Interviewer: The target is the predicted N-acetyltransferase YhbS from Actinomycetes: MHASLTIRPCLPADAEYVVALKERTMRPDLERLGRWHAERSRTRVLAAFSIEHTRIIELDGEPVGSVSLRPTDEAWWLELFYLEPSTQGRGVGSAVLERLLAETDATGATVRLDVLQGSRARSLYERHGFVFDSEDEIDVFLVRRPAA

The starting nanobody, numbered sequentially along its chain, is: EVQLVESGGGLVQPGGSLTLSCAASGFTIRYSGMAWYRQAPGKKRELVAGINSDGNAFYMDSVKGRFTISRDNAKNSVYLQMNSLRAEDTAVYYCATPGPLGSGLRFLGEYSYLWGQGTLVTVSS

Predicted structure:
Amino acid sequence: MHASLTIRPCLPADAEYVVALKERTMRPDLERLGRWHAERSRTRVLAAFSIEHTRIIELDGEPVGSVSLRPTDEAWWLELFYLEPSTQGRGVGSAVLERLLAETDATGATVRLDVLQGSRARSLYERHGFVFDSEDEIDVFLVRRPAA
Amino acid sequence: EVQLVESGGGLVQPGGSLTLSCAASGFTIRYSGMAWYRQAPGKKRELVAGINSDGNAFYMDSVKGRFTISRDNAKNSVYLQMNSLRAEDTAVYYCATPGPLGSGLRFLGEYSYLWGQGTLVTVSS
């Protein structure tokens, strides 16, 4: 069976899906770091959730993830990039990231993000041209300059 | 200096109204989600209301319909209109943001918020 990967605009109702998705995907790492807090997690998703900048990743019409790409004065921020655990390790993250970075490269934009210390996601970003910028005890901040 | 400063707290009677203000300096709130939290004596700090950069608001159930969060990006400020106040609304109210604060400024990671110092609201007859 051929799975159709689409990245659709979000709807207001998708905010609660993304809250639940974050818990399923980020809780293990946040617990490992001693930082899991359900209300904080919810608040950060809802505060970052933008109808304009957030998209839902679907396989065969079923939601499997989210991603947000929000412009600021000097860079774009990649946020809320989560994939269902059952979808991870299947190349979906790379495919989505390639599409998003093609968009930002077309505008000449620098992209920034943070990833949790010890997260497996760091290597994915580094394979797509993200490099170390800074860190603290919880987060590693990465930056990618546009391709020529 | 990057900071949030709350104002407008005070003593009000039950059923009364109060408007809290939060002024940001050292960064623009235009790109950031903003929130109000509160902490009553002996309790954990809890979310009251939040508003994303699009202006979409969310509220805890107990304040829904009584409180309204708003933002004014031109004044770099966030407000909390509190109506029909009850004794259980007594708390120190904090303005907070998870960011982003903008490129070239301090980055706020998954764990961190920028917090104000708080303003006390007392609802008492």

Designer: All structures and binding effects here are computed, and none is measured.

Interviewer: What does p.Asn52Asp do? The binder's Asn52, in CDR2, rests against target Ala47 and Phe49 and hydrogen-bonds to the Phe49 backbone.

Designer: It brings a large predicted loss, and the starting sequence remains the working design. No reliable pose emerges. Aspartate lacks the amide's hydrogen-bond donor, and its charge is probably costly to bury here.

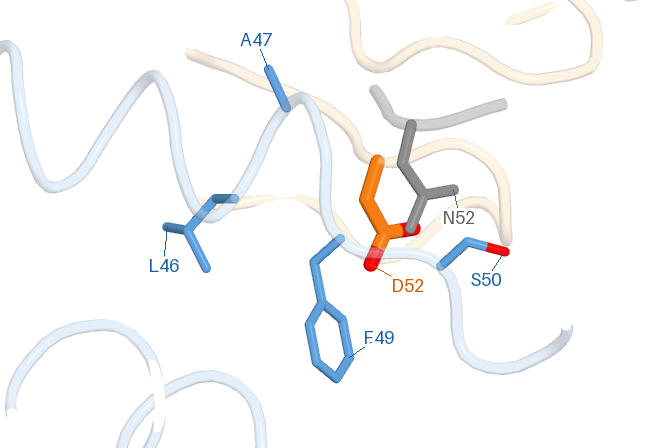
The p.Asn52Asp site, with the old side chain gray, the new one orange, and target Leu46, Ala47, Phe49 and Ser50 blue. These views use one predicted model apiece and draw its polar contacts as dashes; the text goes by what most predictions agree on, which may be fewer bonds.

Interviewer: And p.Asp54Glu? This CDR2 aspartate hydrogen-bonds to target Ser50 and the Ile51 backbone, near the like-charged Glu52.

Designer: The modelled interaction gets stronger, making this the working design. Glutamate keeps those bonds and adds one to the backbone of target Glu52. Its extra reach seems to outweigh the lingering repulsion.

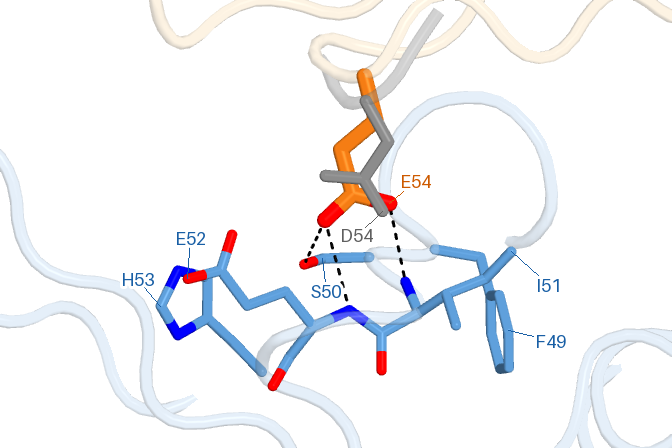
The p.Asp54Glu site beside target Ser50, Ile51 and Glu52.

Interviewer: What about p.Pro98Leu + p.Gly104Arg, in CDR3? Pro98 lies against target Arg44, while Gly104 has no lasting contact.

Designer: That is a predicted gain, and both mutations carry forward. Leu98 meets target Ala47, and Arg104 finds no steady partner in this model. Binder Leu47 gains contact with target Thr43, while binder Glu110 loses its salt bridge to target Arg44 and its packing with Leu116. Leucine may cover the target helix better, but neither mutation is isolated.

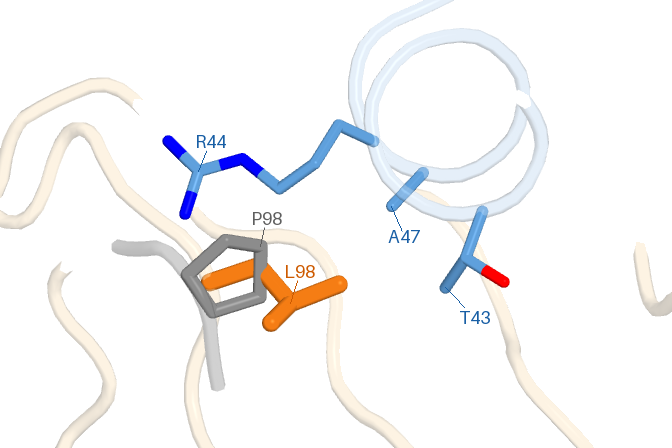
The p.Pro98Leu site with target Thr43, Arg44 and Ala47.

Interviewer: How does p.Asn52Ser + p.Ser103Pro + p.Leu105Val fare? Asn52 contacts target Ala47 and Phe49; in CDR3, Ser103 hydrogen-bonds to target Glu74 and Leu105 has no stable partner.

Designer: The modelled interaction weakens, so the variant is dropped. Ser52 and Pro103 still touch target Ala47 and Glu74, but the hydrogen bonds to Phe49 and Glu74 disappear. That may contribute, though the effects cannot be separated.

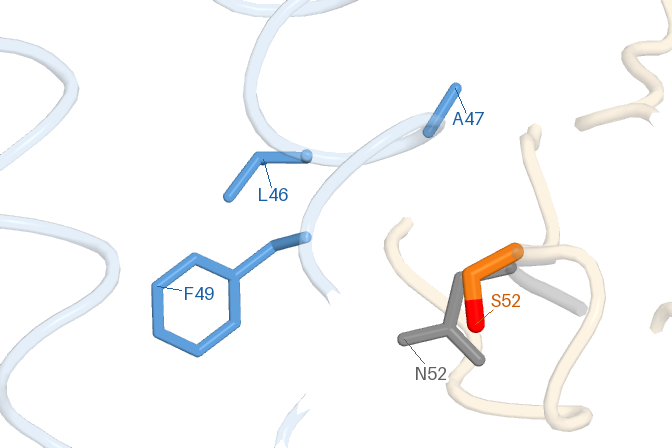
The p.Asn52Ser site with target Leu46, Ala47 and Phe49.

Interviewer: And p.Ser103Pro + p.Phe107Pro? Ser103 has that Glu74 bond, and CDR3's Phe107 only grazes target Asp136 and Phe141.

Designer: Predicted binding is about level, and the working design stays. Pro103 loses hold of the target, while Pro107 settles against target Trp77 and Phe141. The serine's bond appears dispensable, at least in this combination.

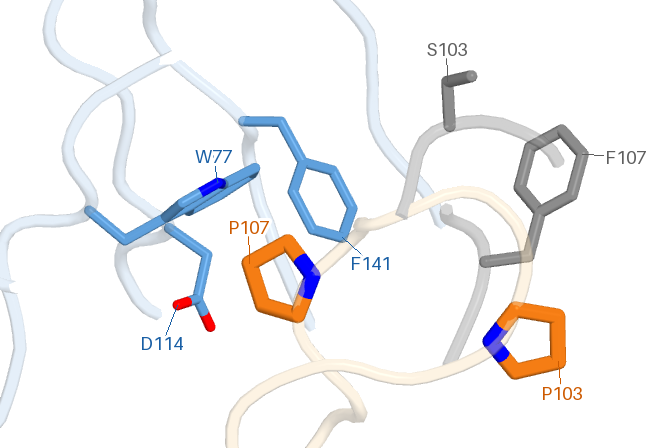
The p.Ser103Pro + p.Phe107Pro variant with target Trp77, Asp114 and Phe141, the old binder laid onto the new pose.

Interviewer: What happens with p.Asn52Met, replacing the amide bonded to target Phe49?

Designer: The predicted loss is large, so asparagine stays. Methionine touches target Leu46 and Phe49 without the hydrogen bond, and binder Arg30 and Tyr31 lose their polar links to target Asp73. A long side chain here may disturb how neighboring CDR1 sits.

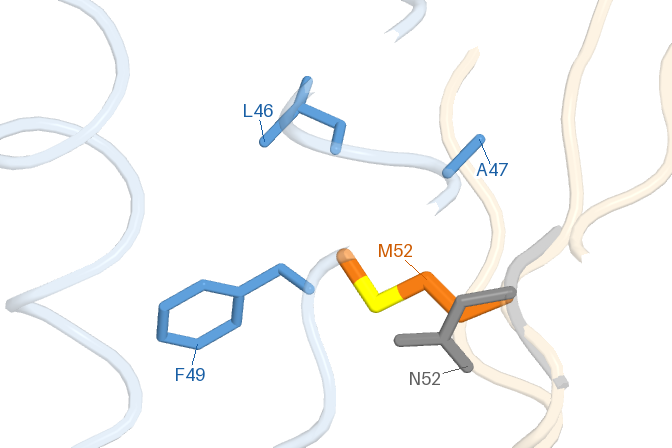
The p.Asn52Met site with target Leu46, Ala47 and Phe49.

Interviewer: Take p.Arg30Ser + p.Asn52Thr + p.Phe107Pro. Arg30, in CDR1, forms a salt bridge with target Asp73, Asn52 contacts target Ala47 and Phe49, and Phe107 is only loosely engaged.

Designer: The modelled interaction hardly changes, and nothing carries forward. The salt bridge goes, as does a hydrogen bond from binder Tyr31 to Asp73. Thr52 keeps only the Ala47 contact, and Pro107 meets target Trp77 and Phe141. Apparently neither the bridge nor the Phe49 bond is essential.

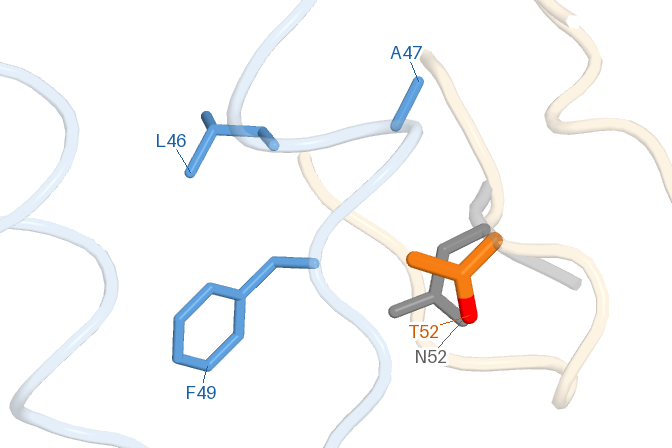
The p.Asn52Thr site with target Leu46, Ala47 and Phe49.

Interviewer: What of p.Gly33Ala? This CDR1 glycine just brushes target Ala47.

Designer: There is no clear predicted gain or loss, so glycine remains. The added methyl rests on Ala47 and binder Ser53 bonds to target Arg70, but binder Asn52 loses its own Ala47 contact. These changes may cancel out.

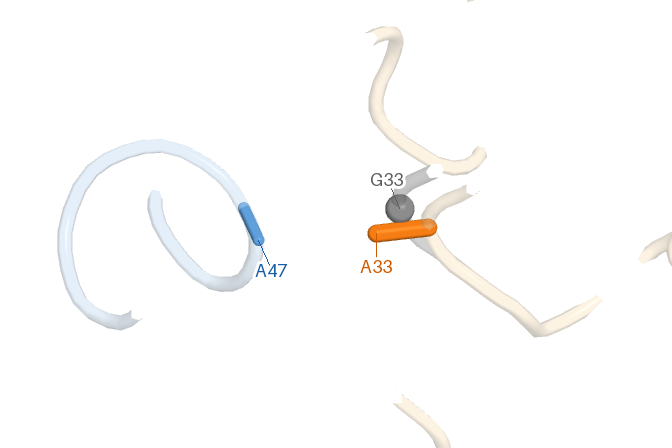
The p.Gly33Ala site beside target Ala47.

Interviewer: And p.Asn52Met + p.Phe58Ile + p.Ser103Tyr? Asn52 and Ser103 bond to target Phe49 and Glu74, while CDR2's Phe58 covers target Thr43, Leu46 and Ala47.

Designer: The modelled interaction gets much weaker, and the variant is set aside. Its pose is too uncertain to read contacts from. Methionine alone gives a large predicted loss and could suffice here, leaving the other mutations' roles unknown.

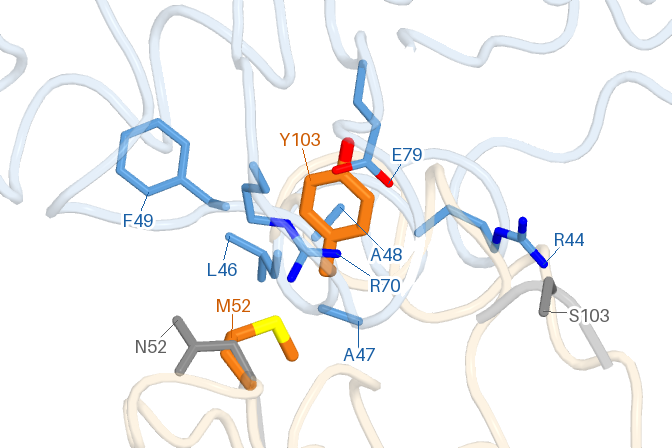
The p.Asn52Met + p.Ser103Tyr sites laid onto the earlier design's pose, with target residues including Leu46, Phe49, Arg70 and Glu79.

Interviewer: What does p.Phe107Pro do alone, given the ring's faint contact with target Asp136 and Phe141?

Designer: Predicted binding is essentially unchanged, and the working design holds. Proline again nestles against target Trp77 and Phe141. Its ring suits aromatic surfaces, but closer contact evidently need not mean a predicted gain.

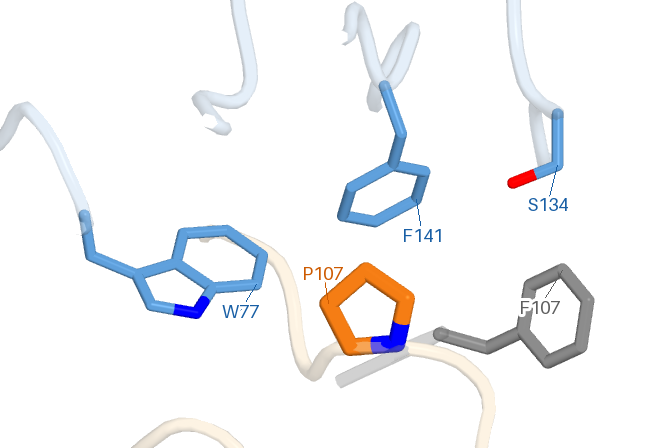
The p.Phe107Pro site with target Trp77, Ser134 and Phe141.

Interviewer: How about p.Phe58Asn + p.Phe107Gly? The first ring spans target Thr43, Leu46 and Ala47, and the second skims Asp136 and Phe141.

Designer: A predicted loss follows, and neither is kept. Asn58 retains only Leu46, and Gly107 has no steady contact. The binder shifts, rearranging its Tyr31 contacts and breaking the salt bridge to target Asp73. Losing hydrophobic cover on the helix is a plausible cause, though glycine may contribute.

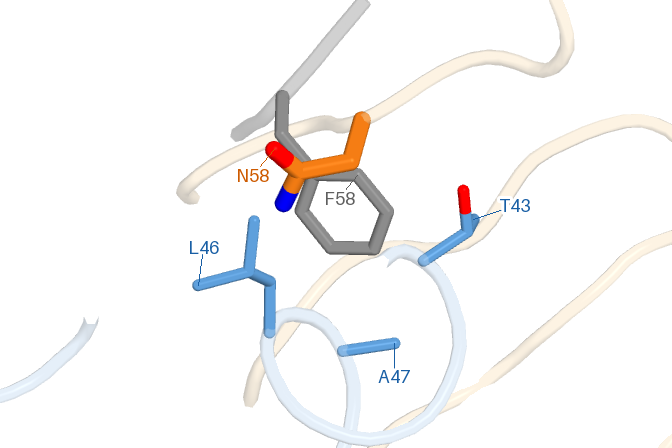
The p.Phe58Asn site with target Thr43, Leu46 and Ala47.

Interviewer: And p.Phe58Gln by itself, at that same helical patch?

Designer: The modelled interaction becomes far weaker, so phenylalanine stays. Glutamine reaches target Thr43 and Leu46 but not Ala47. The pose moves, and binder Tyr31 loses its backbone bond to target Arg70. This suggests that the broad nonpolar ring seats the binder in a way a polar amide cannot.

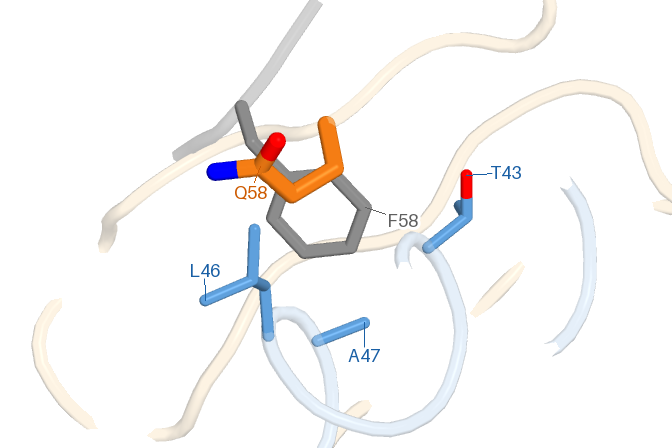
The p.Phe58Gln site with target Thr43, Leu46 and Ala47.

Interviewer: What comes of p.Asn52Thr + p.Phe107Pro + p.Ser112Asn? Asn52 contacts target Ala47 and Phe49, Phe107 is loosely engaged, and the backbone of CDR3's Ser112 bonds to target Arg44.

Designer: It gives a predicted gain and becomes the working design. Thr52 touches target Ala47, Pro107 meets Trp77 and Phe141, and Asn112 hydrogen-bonds to Asp136 instead of Arg44. Binder Ser53 and Tyr111 pick up target Arg70 and Ile138, though the Asp73 salt bridge goes. The first two mutations also appear in a neutral variant, which hints at Asn112's new bond, but that variant changes Arg30 too, so the credit is uncertain.

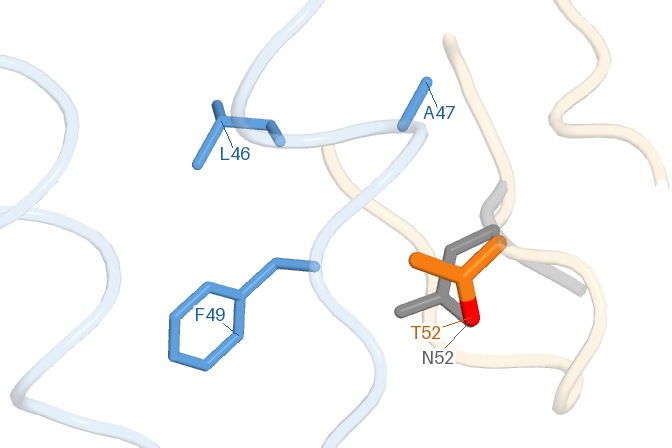
The p.Asn52Thr site in this variant, beside target Leu46, Ala47 and Phe49.

Interviewer: What about p.Glu54Arg + p.Leu98Gln? Glu54 bonds to target Ser50, Ile51 and Glu52. Leu98 now lies across target Thr43, Arg44 and Ala47, with a backbone bond to Arg44.

Designer: The result is a large predicted loss, and both are discarded. No dependable pose is found. Arginine might seem to suit the nearby Glu52, but it cannot accept hydrogen bonds from backbone amides, and glutamine makes a nonpolar contact polar. Either could be responsible.

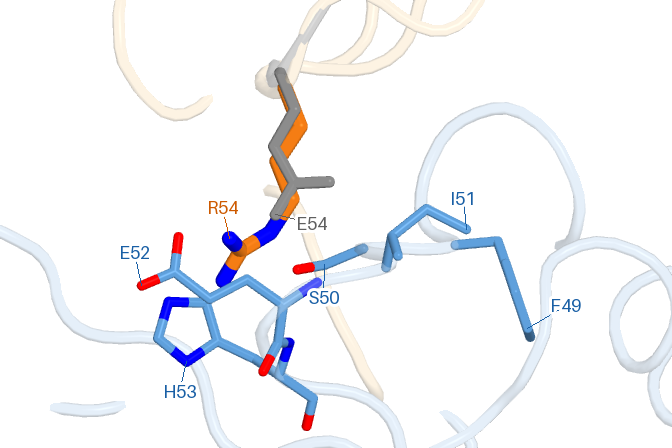
The p.Glu54Arg site laid onto the earlier design's pose, with target Ser50, Ile51 and Glu52.

Interviewer: And p.Gly33Ala + p.Thr52Val + p.Gly102Met? Gly33 brushes target Ala47, Thr52 rests on it, and CDR3's Gly102 grazes target Trp77.

Designer: The modelled interaction weakens sharply, and the working design stands. Ala33 and Val52 both touch Ala47, while Met102 finds no lasting partner. Binder Ser53, Glu54 and Phe58 lose links to target Arg70, Glu52 and Thr43, respectively. Crowding at Ala47, the missing threonine hydroxyl or reduced loop flexibility could each play a part.

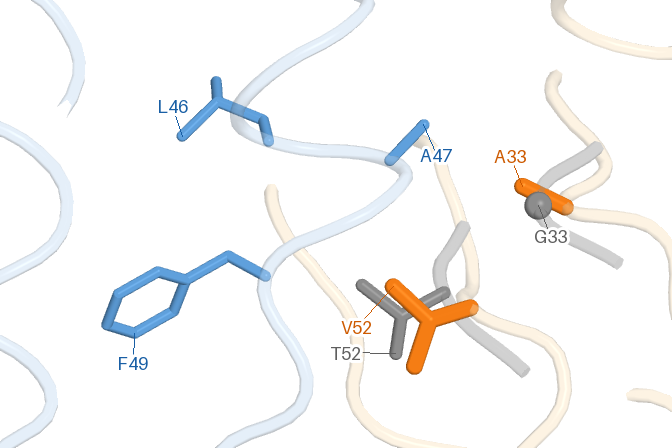
The p.Gly33Ala + p.Thr52Val sites with target Leu46, Ala47 and Phe49.

Interviewer: Which design comes out best overall?

Designer: The one carrying p.Asn52Thr + p.Asp54Glu + p.Pro98Leu + p.Gly104Arg + p.Phe107Pro + p.Ser112Asn, a large predicted gain over the start with a confidently modelled interface. Its sequence is: EVQLVESGGGLVQPGGSLTLSCAASGFTIRYSGMAWYRQAPGKKRELVAGITSEGNAFYMDSVKGRFTISRDNAKNSVYLQMNSLRAEDTAVYYCATLGPLGSRLRPLGEYNYLWGQGTLVTVSS

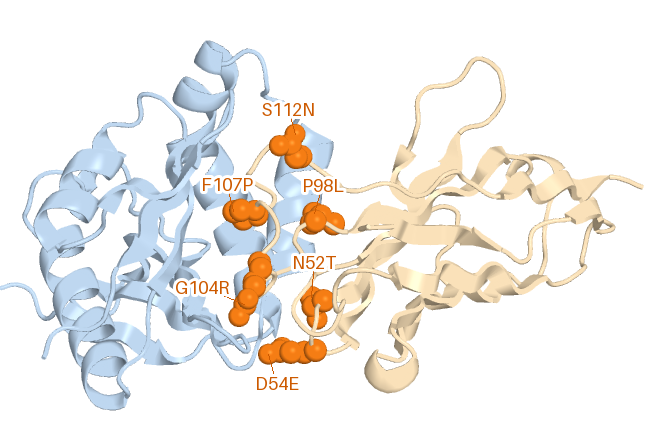
The whole final complex, with the target pale blue, the binder pale orange and side chains that differ from the start as orange spheres.

Interviewer: So what does this target want from a binder?

Designer: The predictions favor hydrophobic cover on the target helix from Thr43 to Ala47, supplied by binder Phe58 and probably Leu98. They favor glutamate at binder position 54, reaching target Ser50 and the backbone beyond it. Binder position 52 appears to suit a compact, uncharged polar residue, specifically asparagine or threonine; serine and valine occur only in losing combinations.

Around that core, binder Tyr31 holds target Arg70 and Asp73, binder Glu110 pairs with target Lys22, and the CDR3 backbone bonds to target Arg44, though no mutation tests Tyr31 or Glu110. In the final model, binder Arg104 pairs with target Glu74, Asn112 with Asp136, and Pro107 with Trp77 and Phe141, none with a separately established benefit. The predictions argue against aspartate or methionine at binder position 52, polar amides at 58, and arginine at 54 combined with glutamine at 98.